The target is a WxL domain-containing protein from Lactiplantibacillus plantarum, possibly a single domain of the full protein. The binder is a 124-residue nanobody, numbered sequentially rather than by an antibody scheme.

Target sequence: MDNGDTDLAGASLDFGTNQITAATKDDNYDNTNKSAAVSVVDLRGTAAGWDLRVKQNDVFKNDKAVANKELTGAILTLNGVLDSNASTTGADATANTGVALDTLNSDKVLMTAAVGKGNGKNVADIAKSQLMVPKTTARATGSYSTTLTWSLNTAPANS

Starting nanobody: QVQLQESGGGLVQAGGSLKLSCTASGLTFSTYAMGWFRQIARKKREFVASIGSSGGYTNYLDSVKGRFIISRDDAKNTLYLQMNSLKPEDTAVYYCAAAKRGILLEGRFGYDYWGQGTQVTVSS

Structure prediction before any mutation:
Amino acid sequence: MDNGDTDLAGASLDFGTNQITAATKDDNYDNTNKSAAVSVVDLRGTAAGWDLRVKQNDVFKNDKAVANKELTGAILTLNGVLDSNASTTGADATANTGVALDTLNSDKVLMTAAVGKGNGKNVADIAKSQLMVPKTTARATGSYSTTLTWSLNTAPANS
Amino acid sequence: QVQLQESGGGLVQAGGSLKLSCTASGLTFSTYAMGWFRQIARKKREFVASIGSSGGYTNYLDSVKGRFIISRDDAKNTLYLQMNSLKPEDTAVYYCAAAKRGILLEGRFGYDYWGQGTQVTVSS
Repeated sequence: MDNGDTDLAGASLDFGTNQITAATKDDNYDNTNKSAAVSVVDLRGTAAGWDLRVKQNDVFKNDKAVANKELTGAILTLNGVLDSNASTTGADATANTGVALDTLNSDKVLMTAAVGKGNGKNVADIAKSQLMVPKTTARATGSYSTTLTWSLNTAPANS
Repeated sequence: QVQLQESGGGLVQAGGSLKLSCTASGLTFSTYAMGWFRQIARKKREFVASIGSSGGYTNYLDSVKGRFIISRDDAKNTLYLQMNSLKPEDTAVYYCAAAKRGILLEGRFGYDYWGQGTQVTVSS
């Protein structure tokens, strides 16, 4: 039995070091890990389909601060794009953009393969993902982070 | 009890070839996706190649494409890895792995059973 929780270093996102400044607008931070991606390898040969889901496990939390420990109201949005060069020709999964992780411990679908699709390797490039932090969010110096859980939801194979 | 046993490792000169075998018992071999992994000293175990059940697909680590060939013989419950044009950087312990579901996150998460490994050493 596969464990359902994995730490996927290739899917890590980094929104950079940010100075604390007075803001008049919500801040939007781009991911700096330009190779960030997640892949599914379907070896079954059945084209039974699947979806790749992701959830945010906790709020973003500061590594040191006691005051302003949580990055309140921050929303991580995953923007998935199928990398056809890294994917099996004809596999044709659909990667989703605008996948807002706005509810903790709630699975969101990043990539799907309909019946008839998804055999072989499908790579979702997520390098263009963004972190929004509201202008009203109080912030401490230090590092804010969270973790994501990725899972596969599959249908039984057709013979 | 499921067992996977690798064999065929050894010492070979750069540019040479080896064929690894993995025999399986205690499972219905033909229904499992199978894979080869390797562990280079002081590094994390890395995916090398995988093959689906009958009618399925193969997948390879980019650096071994064209040099390594994964295959299976379901009548013998045996998985193979033909390794050609070997380089010193291919030196590692090679592991056989079996996955019941046959669909894998990152091509490497979802394997249920693992062998003990066989050493491959490629000298320059």

The target's site combines strand residues, including Val38 to Asp42, Trp50, Leu152 and Thr154, with loops carrying Leu8 and Leu43 to Gly45. In the starting model, the nanobody's CDR3 runs along this surface, with binder Gly102, Leu104 and Glu106 making backbone hydrogen bonds to target Leu43, Val41 and Ser39, respectively. Binder Ile103 packs against target Val40, Asp42, Trp50, Leu152 and Thr154, while CDR1 and CDR2 add contacts alongside. All structures and effects on binding are computed, not measured. Each variant is made from, and compared with, the template, meaning the best design up to that point.

G52S, in CDR2, is predicted to destabilize the complex strongly. Binder Gly52 only grazes target Leu43, yet with serine the nanobody has no reliable placement. The position may leave no room for a side chain, or may need a backbone shape that favors glycine.

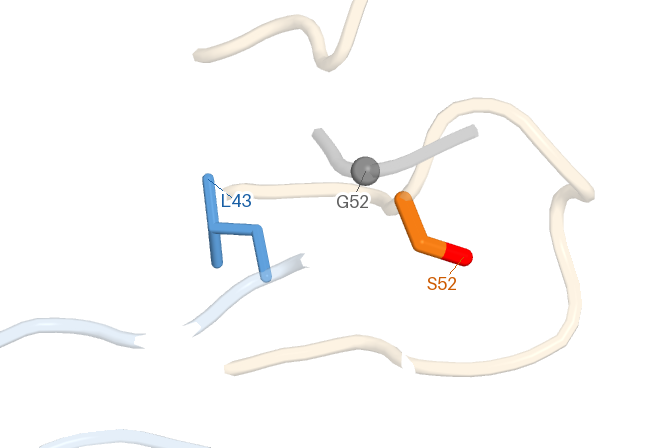
G52S near target Leu43, with the old residue in gray, the new side chain in orange and the target in blue. The close-ups each come from a single predicted structure, whose polar contacts are dashed; some don't hold up in repeat predictions, and the text doesn't count them.

For E106K, in CDR3, the prediction is a large loss of stability. Binder Glu106 packs against target Leu8 and Val38 and hydrogen-bonds to the Ser39 backbone, whereas the lysine variant yields no dependable binding mode. Reversing the charge near target Lys121 may be unfavorable.

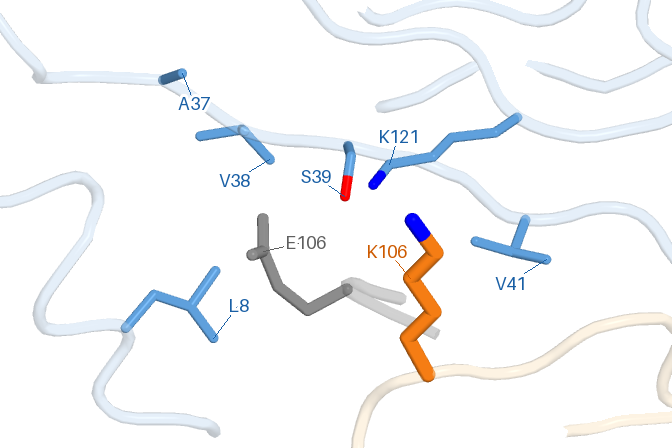
E106K overlaid on the template's pose, with target Leu8, Val38, Ser39, Val41 and Lys121.

D112F, late in CDR3, is also predicted to destabilize the complex greatly. Binder Asp112 makes only glancing contact with target Met1, and with phenylalanine the docking becomes uncertain. So marginal a contact does not explain the loss; the aspartate might instead support the loop's shape.

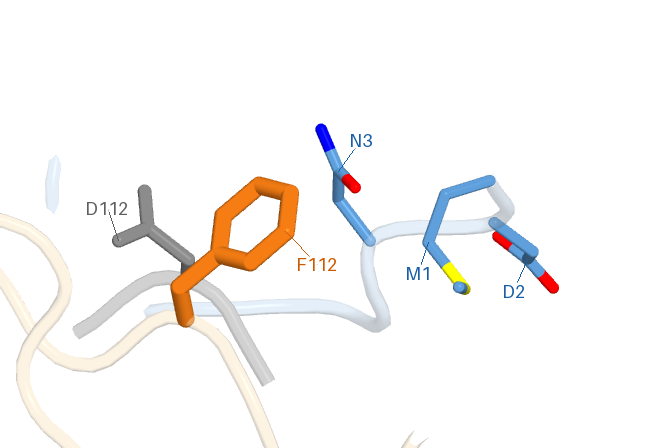
D112F beside target Met1, Asp2 and Asn3.

With G107F, the modelled complex is far less stable. Binder Gly107, in CDR3, just brushes target Val41, and its replacement leaves no well-defined arrangement of the two proteins. A bulky ring could crowd the interface or prevent the loop from turning after its paired segment.

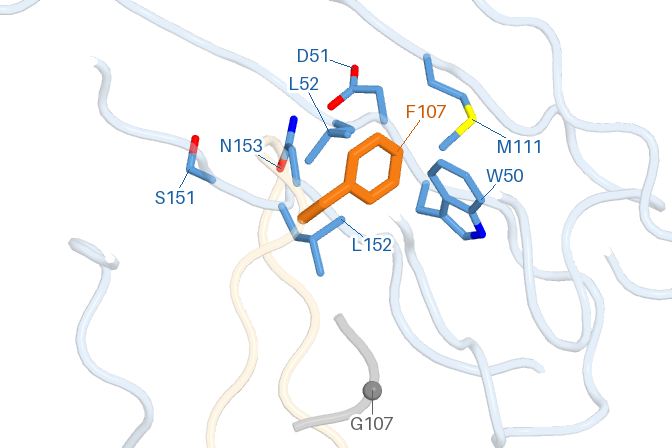
G107F superimposed on the template's pose, with target Trp50, Met111, Ser151 and Leu152.

E106L is predicted to be strongly destabilizing. Leucine might seem suited to glutamate's hydrophobic neighbors, target Leu8 and Val38, but the variant cannot be placed with confidence. Together with lysine, this suggests that the carboxylate matters more than nonpolar packing alone.

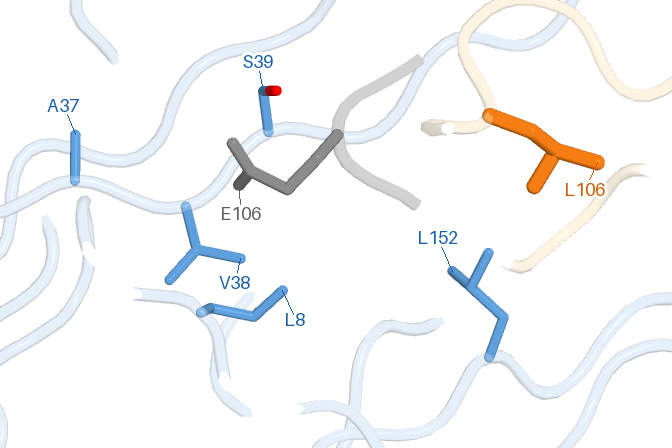
E106L overlaid on the template's pose, with target Leu8, Val38, Ser39 and Leu152.

Y57I, in CDR2, is predicted to stabilize the complex. Binder Tyr57 packs against target Gly45 and Asn119; isoleucine keeps both contacts and adds Leu43. A compact, branched hydrocarbon plausibly fits against that leucine better than a long aromatic side chain does. The edit enters the template.

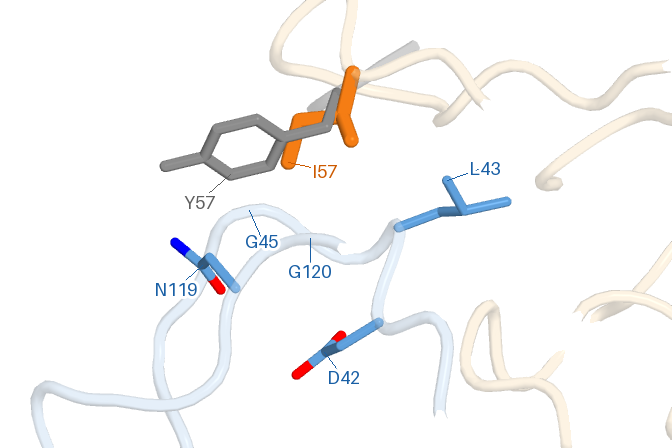
Y57I with target Leu43, Gly45 and Asn119.

G102N, in CDR3, brings a further predicted stabilization. Asparagine retains glycine's backbone hydrogen bond to target Leu43, adds another to Arg44 and packs against that arginine, probably securing this end of the pairing. Elsewhere, binder Arg101 and Leu105 gain contacts with target Leu152, while binder Ala33 leaves target Leu43. Binder Glu106 shifts from target Val38 to Val41 and gives up one hydrogen bond to Ser39. Asn102 is carried forward.

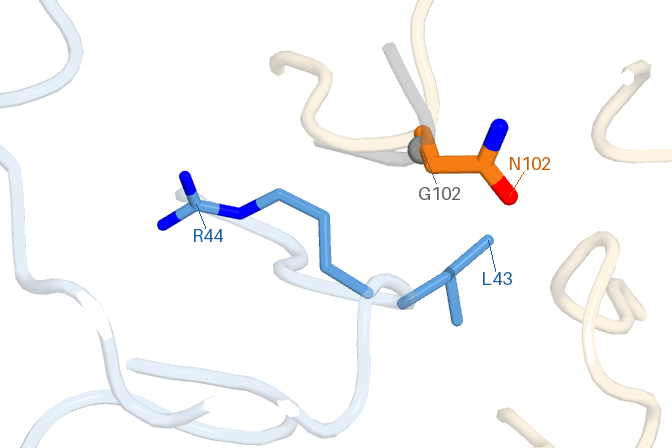
G102N with target Leu43 and Arg44.

The complex is also predicted to be stabilized by L104M, in CDR3. Both residues make the backbone hydrogen bond to target Val41, but methionine additionally packs on Val41 and Leu43, perhaps because its flexible, unbranched chain can lie across them. Binder framework residue Lys44 gains a salt bridge to target Asp7, while binder Arg101 loses its hydrogen bond to target Leu152. The template now carries Y57I+G102N+L104M.

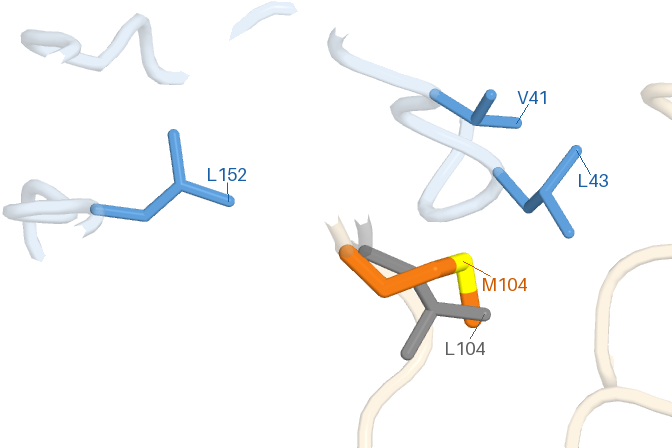
L104M with target Val41, Leu43 and Leu152.

G52W is predicted to destabilize the complex severely. The light touch of binder Gly52 on target Leu43 gives way to a model with no trustworthy pose. Since small serine and large tryptophan fare alike, glycine itself seems to be needed.

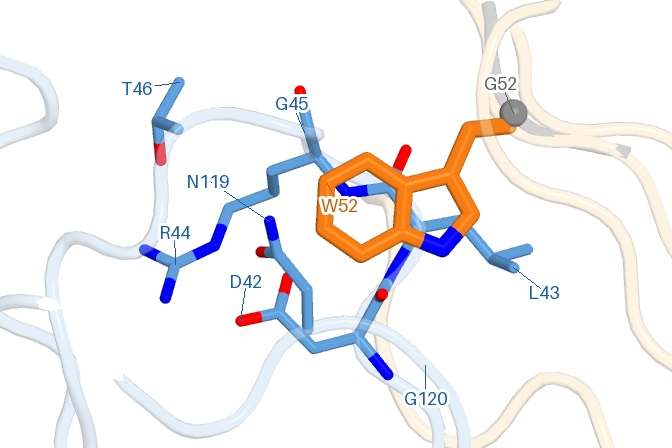
G52W superimposed on the template's pose, with target Leu43, Arg44, Gly45 and Asn119.

A large predicted destabilization follows E106F. In the current template, binder Glu106 pairs with the backbone of target Ser39, packs on Val41 and Lys121, and forms a salt bridge with that lysine. Phenylalanine cannot form the bridge, and no convincing docking emerges. Basic, aliphatic and aromatic replacements all point to a preference for glutamate, although the bridge, absent from the starting model, may not be the whole reason.

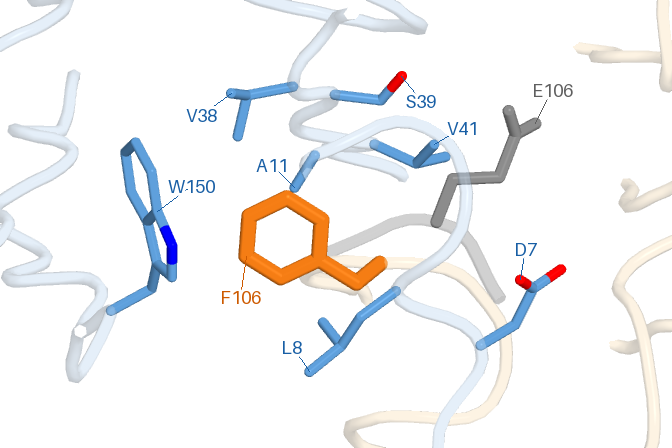
E106F with target Leu8, Val38, Ser39, Val41 and Trp150.

I57N greatly lowers the predicted stability. Binder Ile57 now packs on target Leu43 and Gly45. Asparagine stays against Leu43 and hydrogen-bonds to its backbone, but loses Gly45, and binder Met104 no longer packs on target Val41. The new hydrogen bond apparently cannot make up for the lost nonpolar coverage.

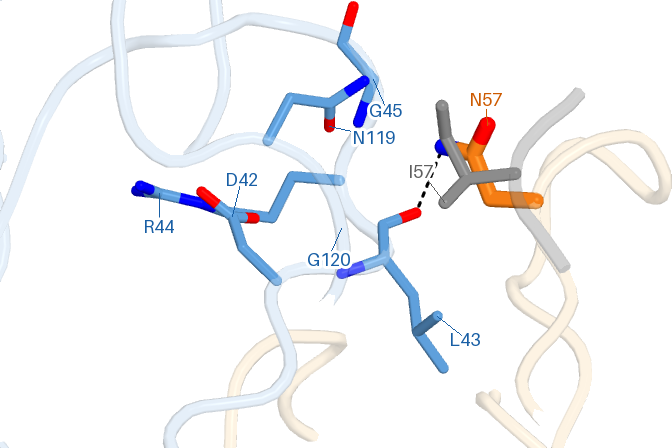
I57N with target Leu43, Arg44, Gly45 and Asn119.

L105P, in CDR3, is expected to destabilize the complex strongly. Binder Leu105 rests on target Leu152, whereas the proline variant has no settled position. Proline removes the leucine side chain and constrains the backbone between two residues that pair with the target strand; either change could be responsible.

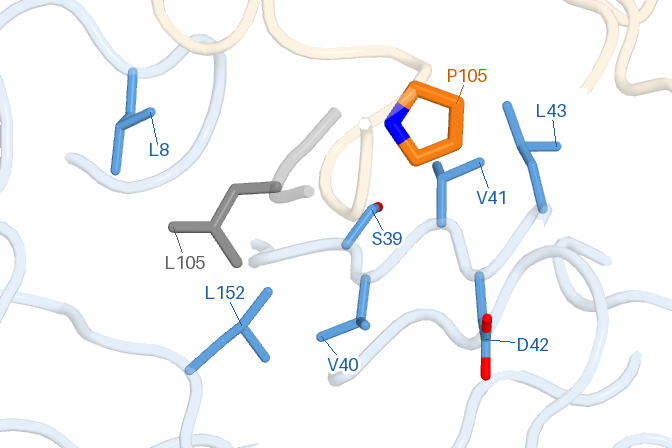
L105P overlaid on the template's pose, with target Leu8, Ser39, Val41 and Leu152.

M104R makes the modelled complex much less stable. Arginine keeps the backbone bond to target Val41 but loses methionine's packing on Val41 and Leu43, a patch likely to disfavor a charged group. The bridge from binder Lys44 to target Asp7 and the backbone bond from binder Asn102 to target Arg44 also disappear. New CDR3 contacts with target Asp2, Thr6 and Ser39 do not appear to compensate.

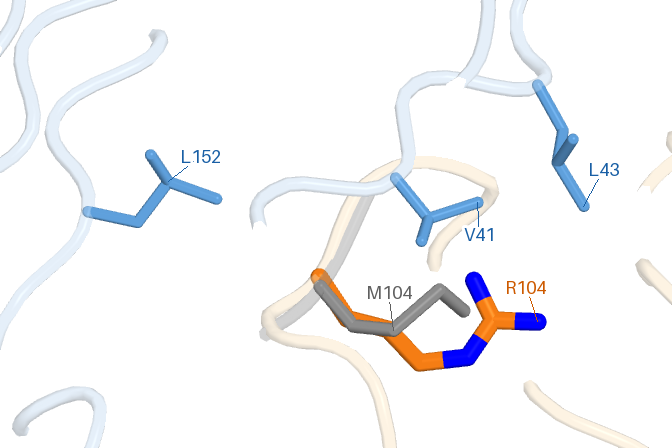
M104R with target Val41, Leu43 and Leu152.

N102S is predicted to destabilize the complex. Serine still packs on target Leu43 and Arg44 but, like the original glycine, makes a backbone hydrogen bond only to Leu43. Binder Lys44 loses its bridge to target Asp7, while binder Glu106 gains packing on target Ser39. Asparagine may be better at positioning the backbone for the second bond.

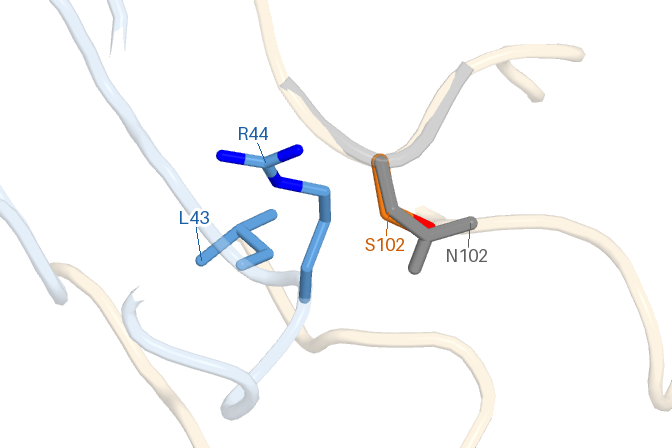
N102S with target Leu43 and Arg44.

For M104I, the computed destabilization is large. The backbone bond to target Val41 survives, but the packing on Val41 and Leu43 does not, and binder Lys44 and Phe109 both lose contact with target Asp7. Hydrophobicity alone seems insufficient, since neither branched leucine nor isoleucine covers the patch as methionine does.

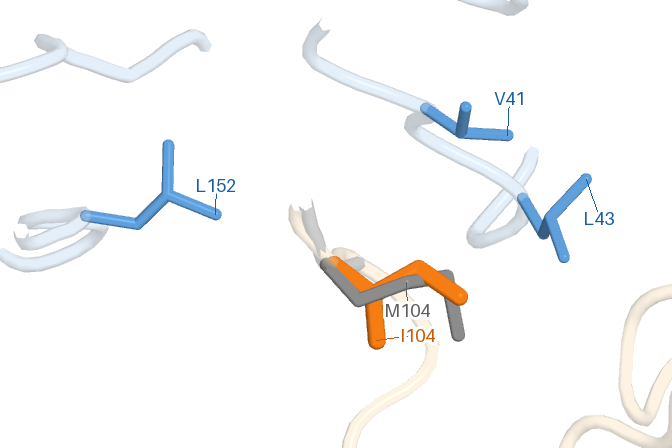
M104I with target Val41, Leu43 and Leu152.

N59D, in CDR2, is predicted to be destabilizing. Binder Asn59 packs on target Val41 and Lys121; aspartate keeps only Val41, despite a charge complementary to the lysine. Binder Met104 and Glu106 lose their packing on target Val41, and binder Leu105 leaves target Leu152, although Glu106 regains contacts with target Leu8 and Ser39. An added negative charge near Glu106 may unsettle CDR3.

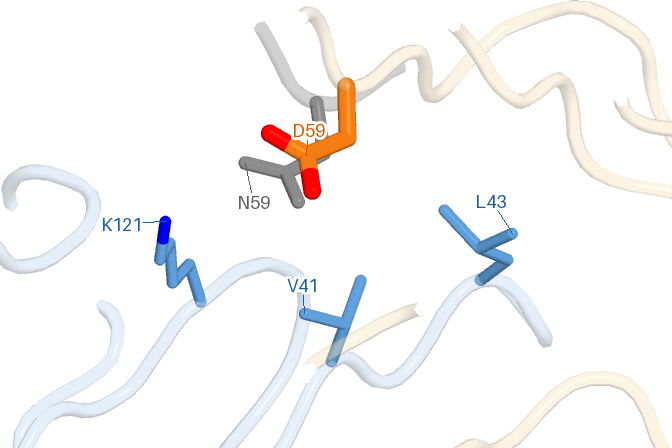
N59D with target Val41, Leu43 and Lys121.

The best design overall is Y57I+G102N+L104M, predicted to form a much more stable complex than the starting nanobody, with a confidently modelled interface.

Final nanobody: QVQLQESGGGLVQAGGSLKLSCTASGLTFSTYAMGWFRQIARKKREFVASIGSSGGITNYLDSVKGRFIISRDDAKNTLYLQMNSLKPEDTAVYYCAAAKRNIMLEGRFGYDYWGQGTQVTVSS

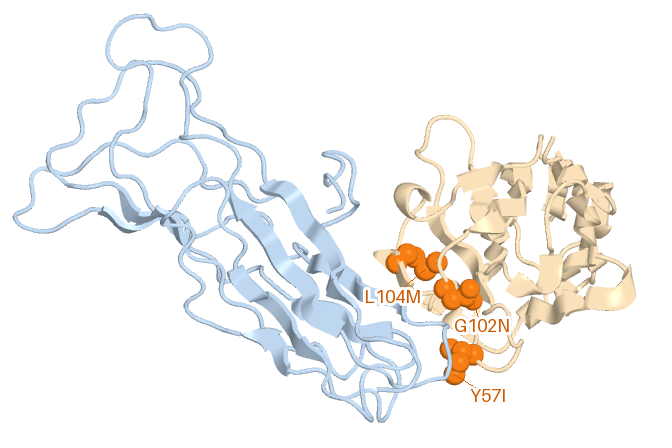
The final complex, with the target in pale blue, the nanobody in pale orange and the side chains that differ from the start as orange spheres.

For this target, the predictions favor a CDR3 that pairs its backbone with target Ser39, Val41, Leu43 and Arg44 and covers the adjoining nonpolar surface. On the binder, that means asparagine at 102 for the extra backbone bond, methionine at 104 across target Val41 and Leu43, leucine at 105 against target Leu152, and glutamate at 106 beside target Lys121. In CDR2, they favor isoleucine at 57 against target Leu43 and Gly45, and neutral asparagine at 59. Binder Ile103 packs extensively, and binder Lys44 and Arg108 form salt bridges with target Asp7, but no variant tests these positions.

The predictions argue against replacing binder Gly52, Glu106, or Met104 with any of the residues tried, and against phenylalanine in place of Gly107 or Asp112, even though some of these positions hardly contact the target. Also disfavored are a small polar side chain at 57, negative charge at 59, serine at 102 and proline within the paired segment at 105.